# Fitting a minibinder to the helices of GlpE

The surface this binder covered was mostly a pair of helices, one near each end of the target chain, together with the loops beside them. It offered hydrophobic side chains in the middle and several acidic ones around the rim. The target was the thiosulfate sulfurtransferase GlpE from Methylococcaceae, and the binder was a 63-residue miniprotein that met it mainly with its second and third helices and the loop that followed.

Target sequence: MSVASGWRRIEISELPQLLERDDLTIFDMRDEFSYQQEHMGGARYLSNANLEEMIMKTPRDKPVLIYCYHGNASQSGARIFADFGFREVYDLIGGYEGLRTALAAAAAEPAYA

Starting binder: SLSELIEEKSDELKGLTKSQAAVLIKSAAKNYGISLEEAAEYVIKHVPKYAERFSGFSKASNQ

Here is the predicted structure of the unmutated complex.
């Protein structure tokens, strides 16, 4: 797999090393209403209507994470960014809802004293 | 245990909810192949950035 097509799907376990990077651009491909209600901090809304603009404005040599509801649509978005020469592109397996589920599961686990 | 570790380091993890810290620590341990204690220290170094990344995600207060 060449650097020129450097799209990779990641699991939640890889998020800590990605999220601590200051130069990360995050795109939210869910619908605009869902984005406005809540989204990852600093995430930008991405849709077919603004896709070309985001590709033109986003640094190609910096990391990009794209997520959607469940990890389906973000695969297409990530492929498009990689095809435009972005060197480090990720999409999240399970999407926003997968992360929400992991957080809810962690909150529900009882502490044993 | 992870929950005992988070309670022990609660002051250093301020800025993250317990669930956020748990997910981050467990994930870092798995990703880097390190102990939960080592993963907690890694997460602690980056708490401000992680808190920022989860700021729009957390619903800690009533609407």
């Amino acid at each position: 797999m060449s650097v020129a097509s450097g799209w990779r799907r990641i699991e939640i376990s890889e998020l800590p090393q990605l999220l601590e990077r200051d130069d990360l651009t995050i795109f939210d491909m869910r619908d605009e209403f869902s984005y406005q209600q809540e989204h990852m901090g600093g995430a930008r809304y991405l849709s077919n209507a603004n896709l070309e603009e985001m590709i033109m404005k986003t640094p190609r040599d910096k990391p990009v994470l794209i997520y959607c509801y469940h990890g389906n649509a973000s695969q297409s978005g990530a492929r498009i960014f990689a095809d435009f020469g972005f060197r480090e592109v990720y999409d999240l397996i399970g999407g926003y809802e997968g992360l929400r589920t992991a957080l809810a599961a962690a909150a529900a686990e009882p502490a044993y004293a | 245990s992870l929950s005992e570790l988070i309670e022990e380091k609660s002051d250093e993890l301020k800025g993250l909810t317990k669930s956020q810290a748990a997910v981050l620590i467990k994930s870092a341990a798995k990703n880097y192949g390190i102990s939960l204690e080592e993963a907690a220290e890694y997460v602690i170094k980056h708490v401000p950035k992680y808190a920022e990344r989860f700021s729009g995600f957390s619903k800690a207060s009533n609407q």

All the structures and binding effects here were computed, and however plausible they look, none was measured. Each design was compared with the parent sequence, meaning the best one up to that point. Changes always refer to binder residues.

## The helices and the trailing loop

The first design combined K30→E, V47→P, P48→A and G56→S. K30 had rested on target S13, G56 had grazed target E38, H39 and G41, and the other two had no steady contact. With the parent sequence as the baseline, the set sharply lowered predicted affinity. No reliable binding arrangement emerged. Moving a proline within the third helix may have disturbed its shape, though no change was tested alone.

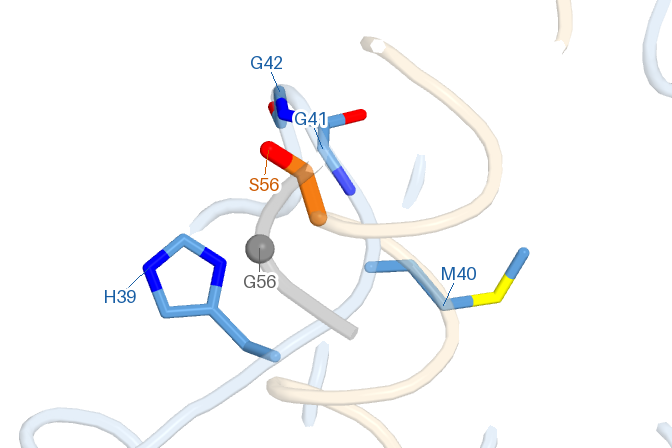
G56→S overlaid on the parent's pose near target H39, M40 and G41, with the old side chain gray, the new one orange and target residues blue. Each close-up shows one of several predicted models, with close polar atoms joined by dashes; only those that persist from model to model count as bonds in the text.

Next came E4→Q, L24→V, F54→W and F57→L. E4 had no lasting contact, while L24 lay on target P16, F54 on target L19 and L103, and F57 on target Y96, L99 and L103. Introduced together, they severely impaired predicted binding. The complex could not be modelled with confidence, perhaps because so much hydrophobic packing was reshaped at once.

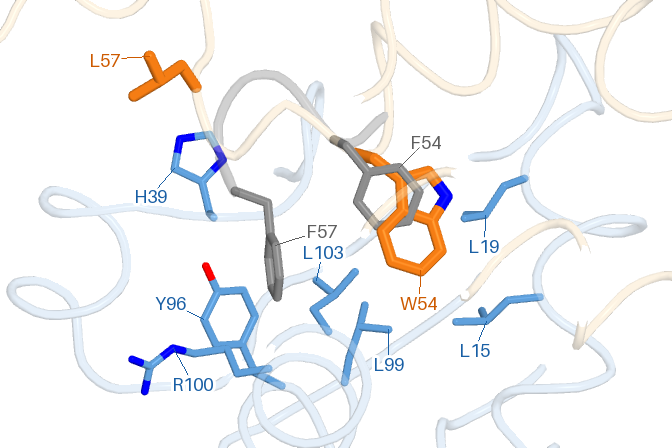
F57→L and F54→W overlaid on the parent's pose near target L19, Y96, L99 and L103.

Another design paired E4→K, away from the interface, with S27→A, where serine had sat against target S13 and P16. With these changes, the modelled complex seemed more tightly bound. A27 kept the same neighbours, K4 made no steady contact, and binder S61 gained a hydrogen bond to target E38. Alanine favors helices and suits a proline's nonpolar ring, but the lysine may also have helped. Both changes were carried forward.

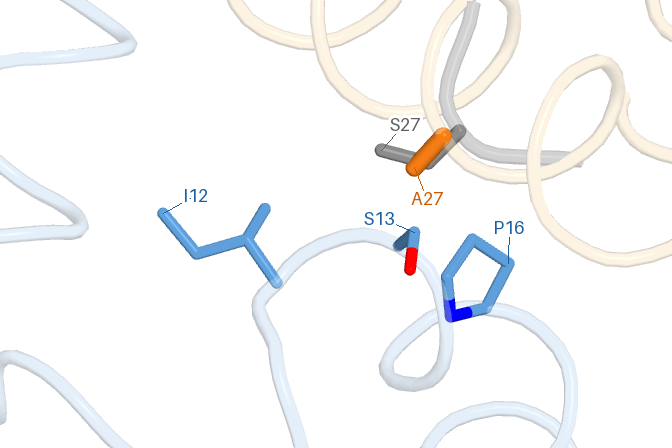
S27→A beside target I12, S13 and P16.

## The second helix against target S13 and P16

K30→E and N31→T altered a residue touching target S13 and another touching target S13 and E14. Next to the parent sequence, this variant was predicted to bind worse. E30 still touched target S13 and T31 hydrogen-bonded to its backbone, but the binder's S61 bond disappeared. A negative charge near target E14 may have been unwelcome.

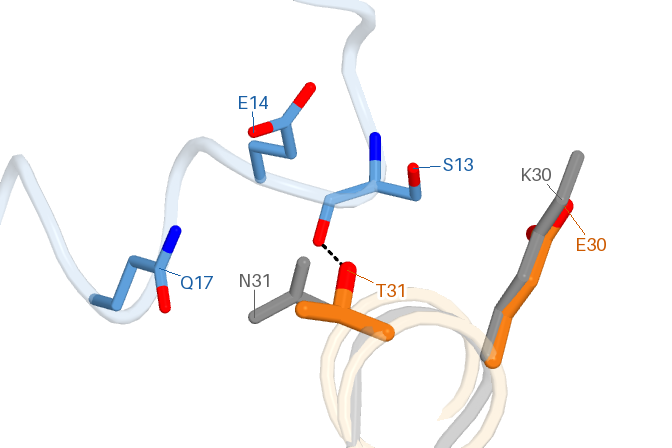
N31→T and K30→E near target S13, E14 and Q17.

A27→D replaced the alanine on target S13 and P16, while K49→R replaced a lysine that lay on target E20 and formed a salt bridge with target D22. Against the parent baseline, computed affinity fell steeply. There was no trustworthy pose to inspect, but burying an aspartate against proline would probably be costly.

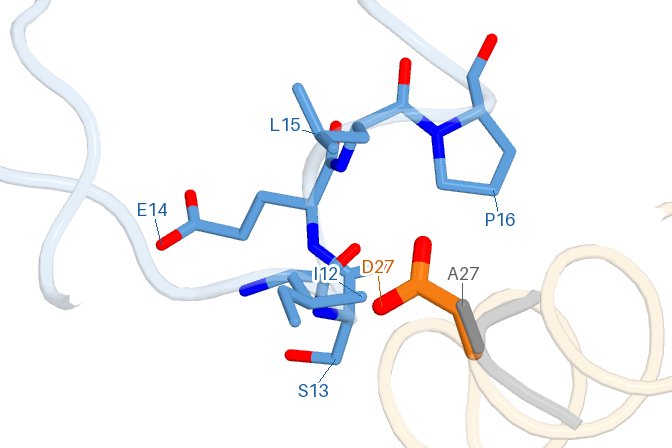
A27→D overlaid on the parent's pose near target I12, S13 and P16.

L24→F enlarged a side chain resting on target P16. On its own, it badly impaired predicted binding. The binder no longer had a dependable placement, which suggested that a rigid ring fitted poorly where leucine had been.

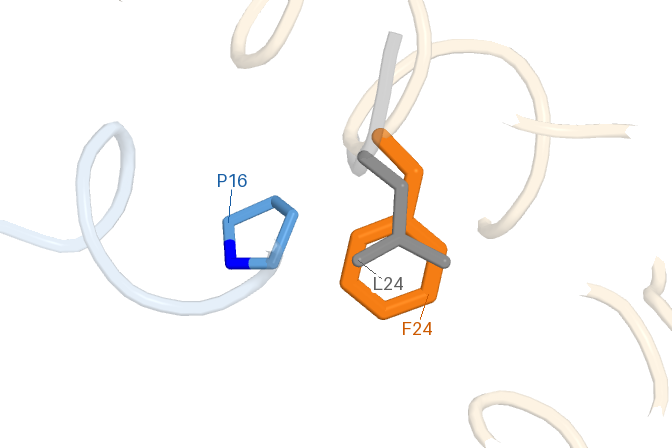
L24→F beside target P16.

K30→L exchanged the lysine on target S13 for a hydrophobic residue. With it, the modelled complex seemed more loosely bound. Leucine kept that contact, although binder S61 let go of target E38. As with the earlier glutamate, losing a positive charge near the acidic rim may have mattered.

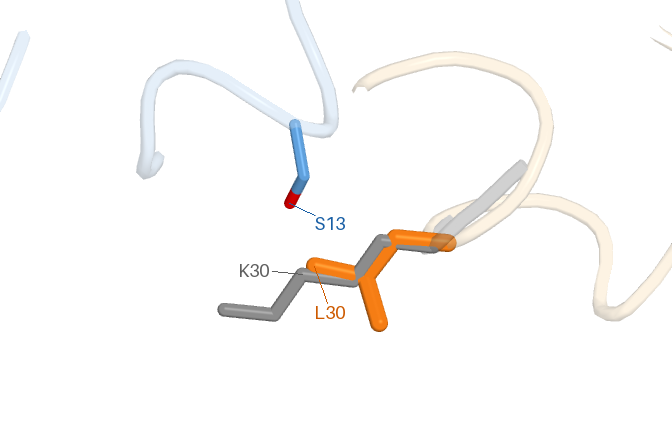
K30→L beside target S13.

L24→E and A27→D put acids at two positions that had covered target P16. Compared with the parent sequence, the variant was expected to bind far worse. No convincing complex formed in the model, plausibly because both carboxylates would have to shed water against a nonpolar surface.

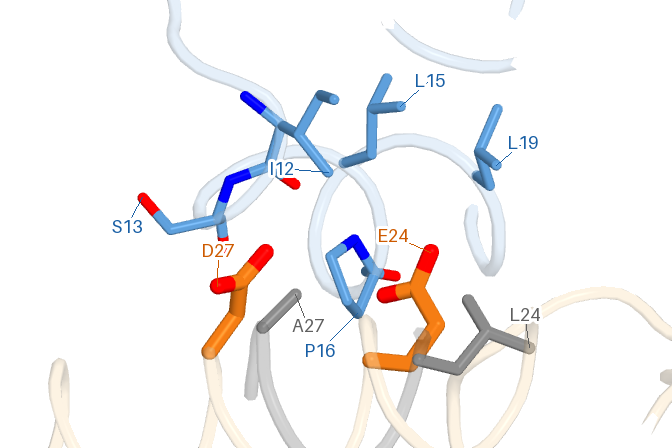
L24→E and A27→D overlaid on the parent's pose near target S13, P16 and L19.

## The hydrophobic patch and its edges

One design brought together H46→Y, F54→M, F57→Y and S61→A. H46 had touched target E20, F54 target L19, and S61 target E38. F57 had lain across target Y96, L99, R100 and L103, with a backbone hydrogen bond to target H39. Relative to the parent sequence, the combination greatly lowered predicted affinity. The pose became too uncertain to single out a cause.

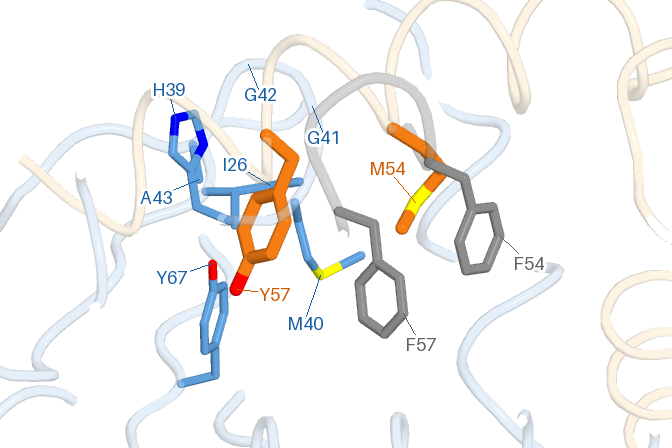
F57→Y and F54→M overlaid on the parent's pose near target I26, H39, M40 and G41.

F57→G removed that same ring from the patch around target Y96. Introduced alone, it had essentially no effect on predicted binding, and the parent sequence stayed. G57 only brushed target Q36 through H39, and the binder's S61 bond was lost. Despite its broad contact, phenylalanine apparently gave little net benefit.

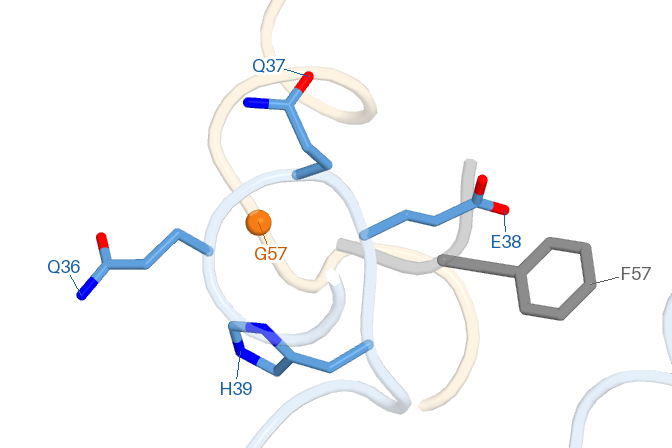
F57→G near target Q36, Q37, E38 and H39, with the old binder overlaid on the new pose.

A22→P and E52→R changed residues that had only skimmed target A106 and G41, respectively. With this pair, the computed complex seemed much more loosely bound. It had no well-defined arrangement. Proline lacks the backbone hydrogen that a helix relies on, so it may have distorted the second helix.

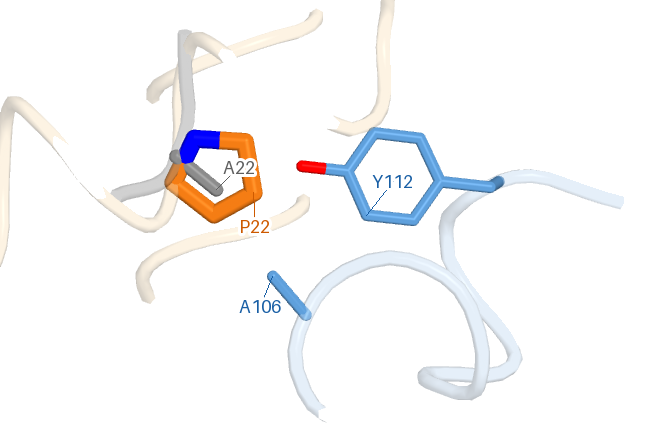
A22→P near target A106 and Y112.

N31→R and H46→N replaced side chains lying on target S13 and E14 and on target E20, respectively. Next to the parent sequence, the variant bound worse in the prediction. R31 formed a salt bridge with target E14, N46 stayed on target E20, and binder F54 reached target L99, while the S61 bond went. These contacts did not clearly explain the decline.

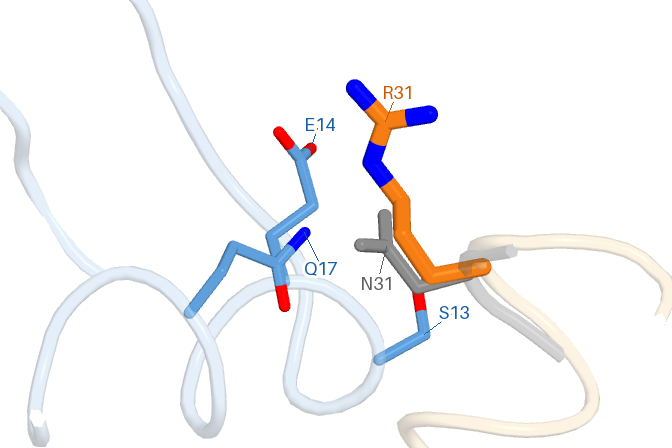
N31→R near target S13, E14 and Q17.

F57→V put a compact, branched residue in place of the ring on target Y96, L99, R100 and L103. Taking the parent sequence as the baseline, it raised predicted affinity. V57 nestled against target M40, Y96 and L103, binder F54 reached target L99, and the backbone of binder S58 hydrogen-bonded to target E38 and R100. The S61 bond vanished here too, so it was evidently dispensable. Valine probably let the loop settle while keeping packing that glycine could not supply. This became the parent sequence.

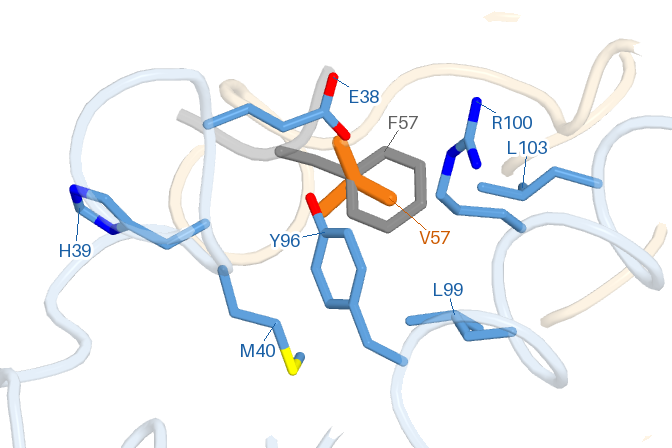
F57→V among target M40, Y96, L99, R100 and L103.

The following design carried V23→F, H46→K, R53→H and S58→D. V23 had touched target A102 and L103, and H46 target E20. R53 had hydrogen-bonded to the target backbone at L19, R21 and G41, and S58 to target E38 and R100. Together the changes impaired modelled binding. F23 spread onto target I12, P16 and L99, and K46 kept its contact, but H53 no longer reached target R21 and D58 lost the serine's bonds. Those polar losses may have outweighed the added packing.

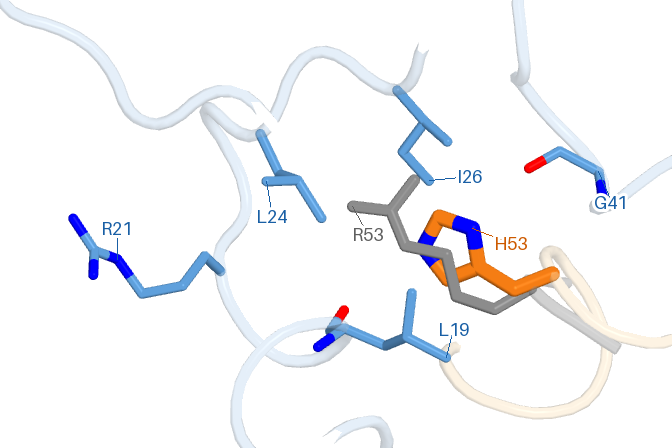
R53→H near target L19, R21, I26 and G41.

## The acidic rim

A22→K, K26→R, N31→G and S55→A arrived together. A22 had grazed target A106 and S55 target G41, K26 had no steady partner, and N31 lay on target S13 and E14. With all four, the predicted complex seemed more tightly bound. K22 and R26 formed salt bridges with target E109, and K22 also hydrogen-bonded to the backbone of target A106. G31 and A55 made little or no contact, while binder S3 bonded to the backbone of target A111. Charge pairing was a likely contributor, though it was not isolated. All four changes were kept.

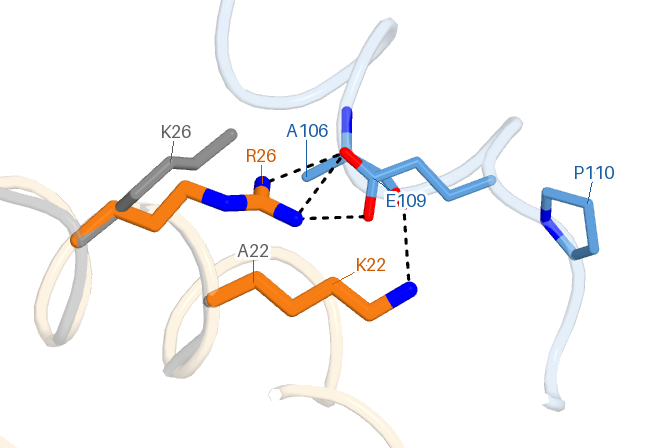
A22→K and K26→R near target A106, E109 and P110.

Q20→L, R26→V, K30→M and E52→T followed. Q20 had rested on target L103, R26 had paired with target E109, K30 had touched target S13, and E52 had skimmed target G41. Beside the new parent sequence, this variant was predicted to bind far worse. No credible pose remained. Stripping positive charges from the second helix was one possible cause.

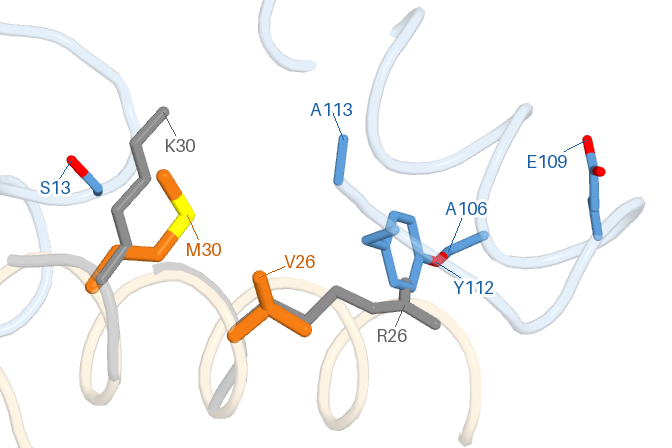
K30→M and R26→V near target S13, A106 and E109.

K49→R and R53→F changed the lysine paired with target D22 and the arginine bonded to the backbone of target L19 and R21. From the parent baseline, they lowered computed affinity. F53 packed among target L15, L19, I26, M40 and L99, and R49 bonded to the backbone of target L19, but the salt bridge and the link to target R21 were gone. A ring probably could not replace arginine's polar anchoring.

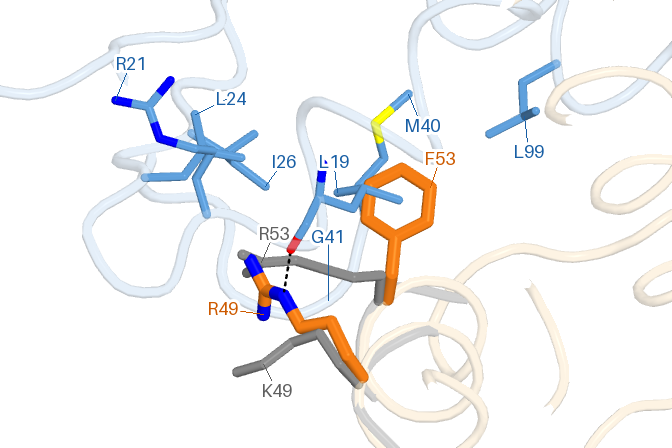
R53→F and K49→R near target L19, R21, I26 and M40.

K49→M swapped the lysine on target E20 and D22 for an uncharged chain of similar length. In this binder, it left predicted binding about the same and was not retained. M49 lay on target L19 and E20, and binder R53 gained a bond to the backbone of target G41, while some nearby packing slipped. The salt bridge was apparently replaceable.

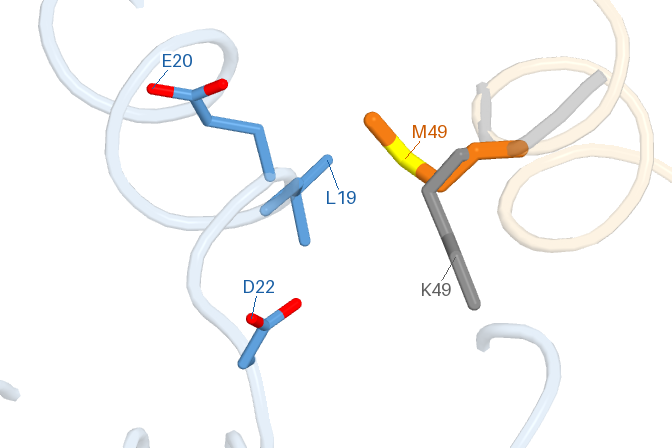
K49→M near target L19, E20 and D22.

Y42→F removed a hydroxyl bonded to target E20 from a ring lying on target P16, and A60→G trimmed a residue that had packed against target R100 and bonded to its backbone. With both, the modelled complex seemed more loosely bound. F42 kept only its packing, G60 lost steady contact, and binder S58 and K59 lost their backbone bonds to the target. The missing hydroxyl, a floppier loop or both could have been responsible.

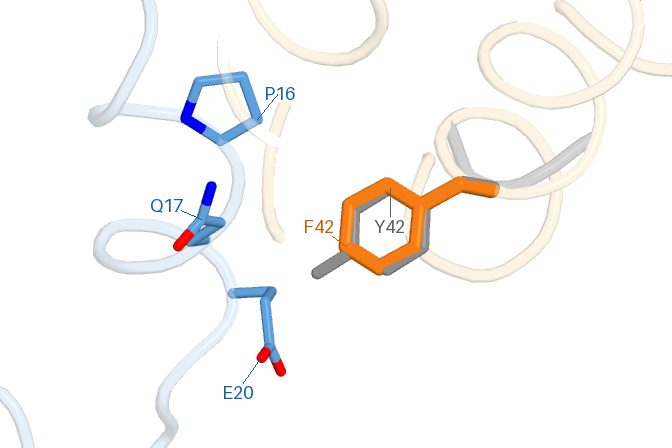
Y42→F near target P16, Q17 and E20.

## The whole interface

The best design carried E4→K, A22→K, K26→R, S27→A, N31→G, S55→A and F57→V. It was predicted to bind far better than the starting binder, with a confidently modelled interface.

Final binder: SLSKLIEEKSDELKGLTKSQAKVLIRAAAKGYGISLEEAAEYVIKHVPKYAERFAGVSKASNQ

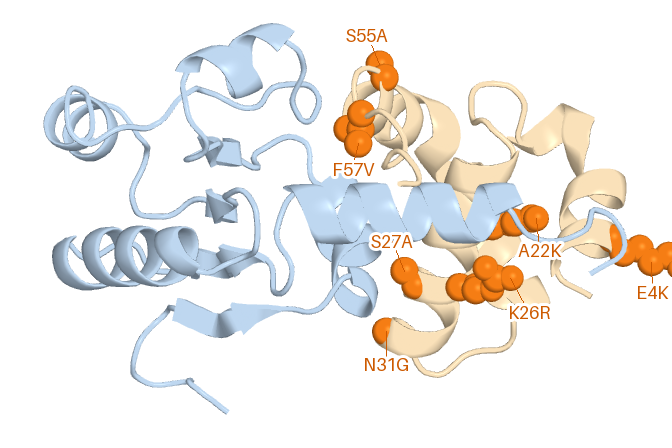
The final complex, with the target pale blue, the binder pale orange and side chains that differ from the start as orange spheres.

The predictions favored a closely fitted nonpolar core: binder L24 and a small A27 over target P16, V23 and F54 against target L103, and a compact valine at 57 beside target M40 and Y96.

Around that core, they favored positive side chains at binder positions 22 and 26 facing target E109, lysine at 30, R53 reaching the target backbone, Y42 bonding to target E20, and a loop through S58 to A60 holding target E38 and R100. Most of these preferences came from combined changes and remained tentative. Position 49 accepted either lysine or methionine.

The predictions argued against a bulky ring at binder position 24, acids over target P16, new prolines in the helices, and trading polar anchors for extra hydrophobic contact.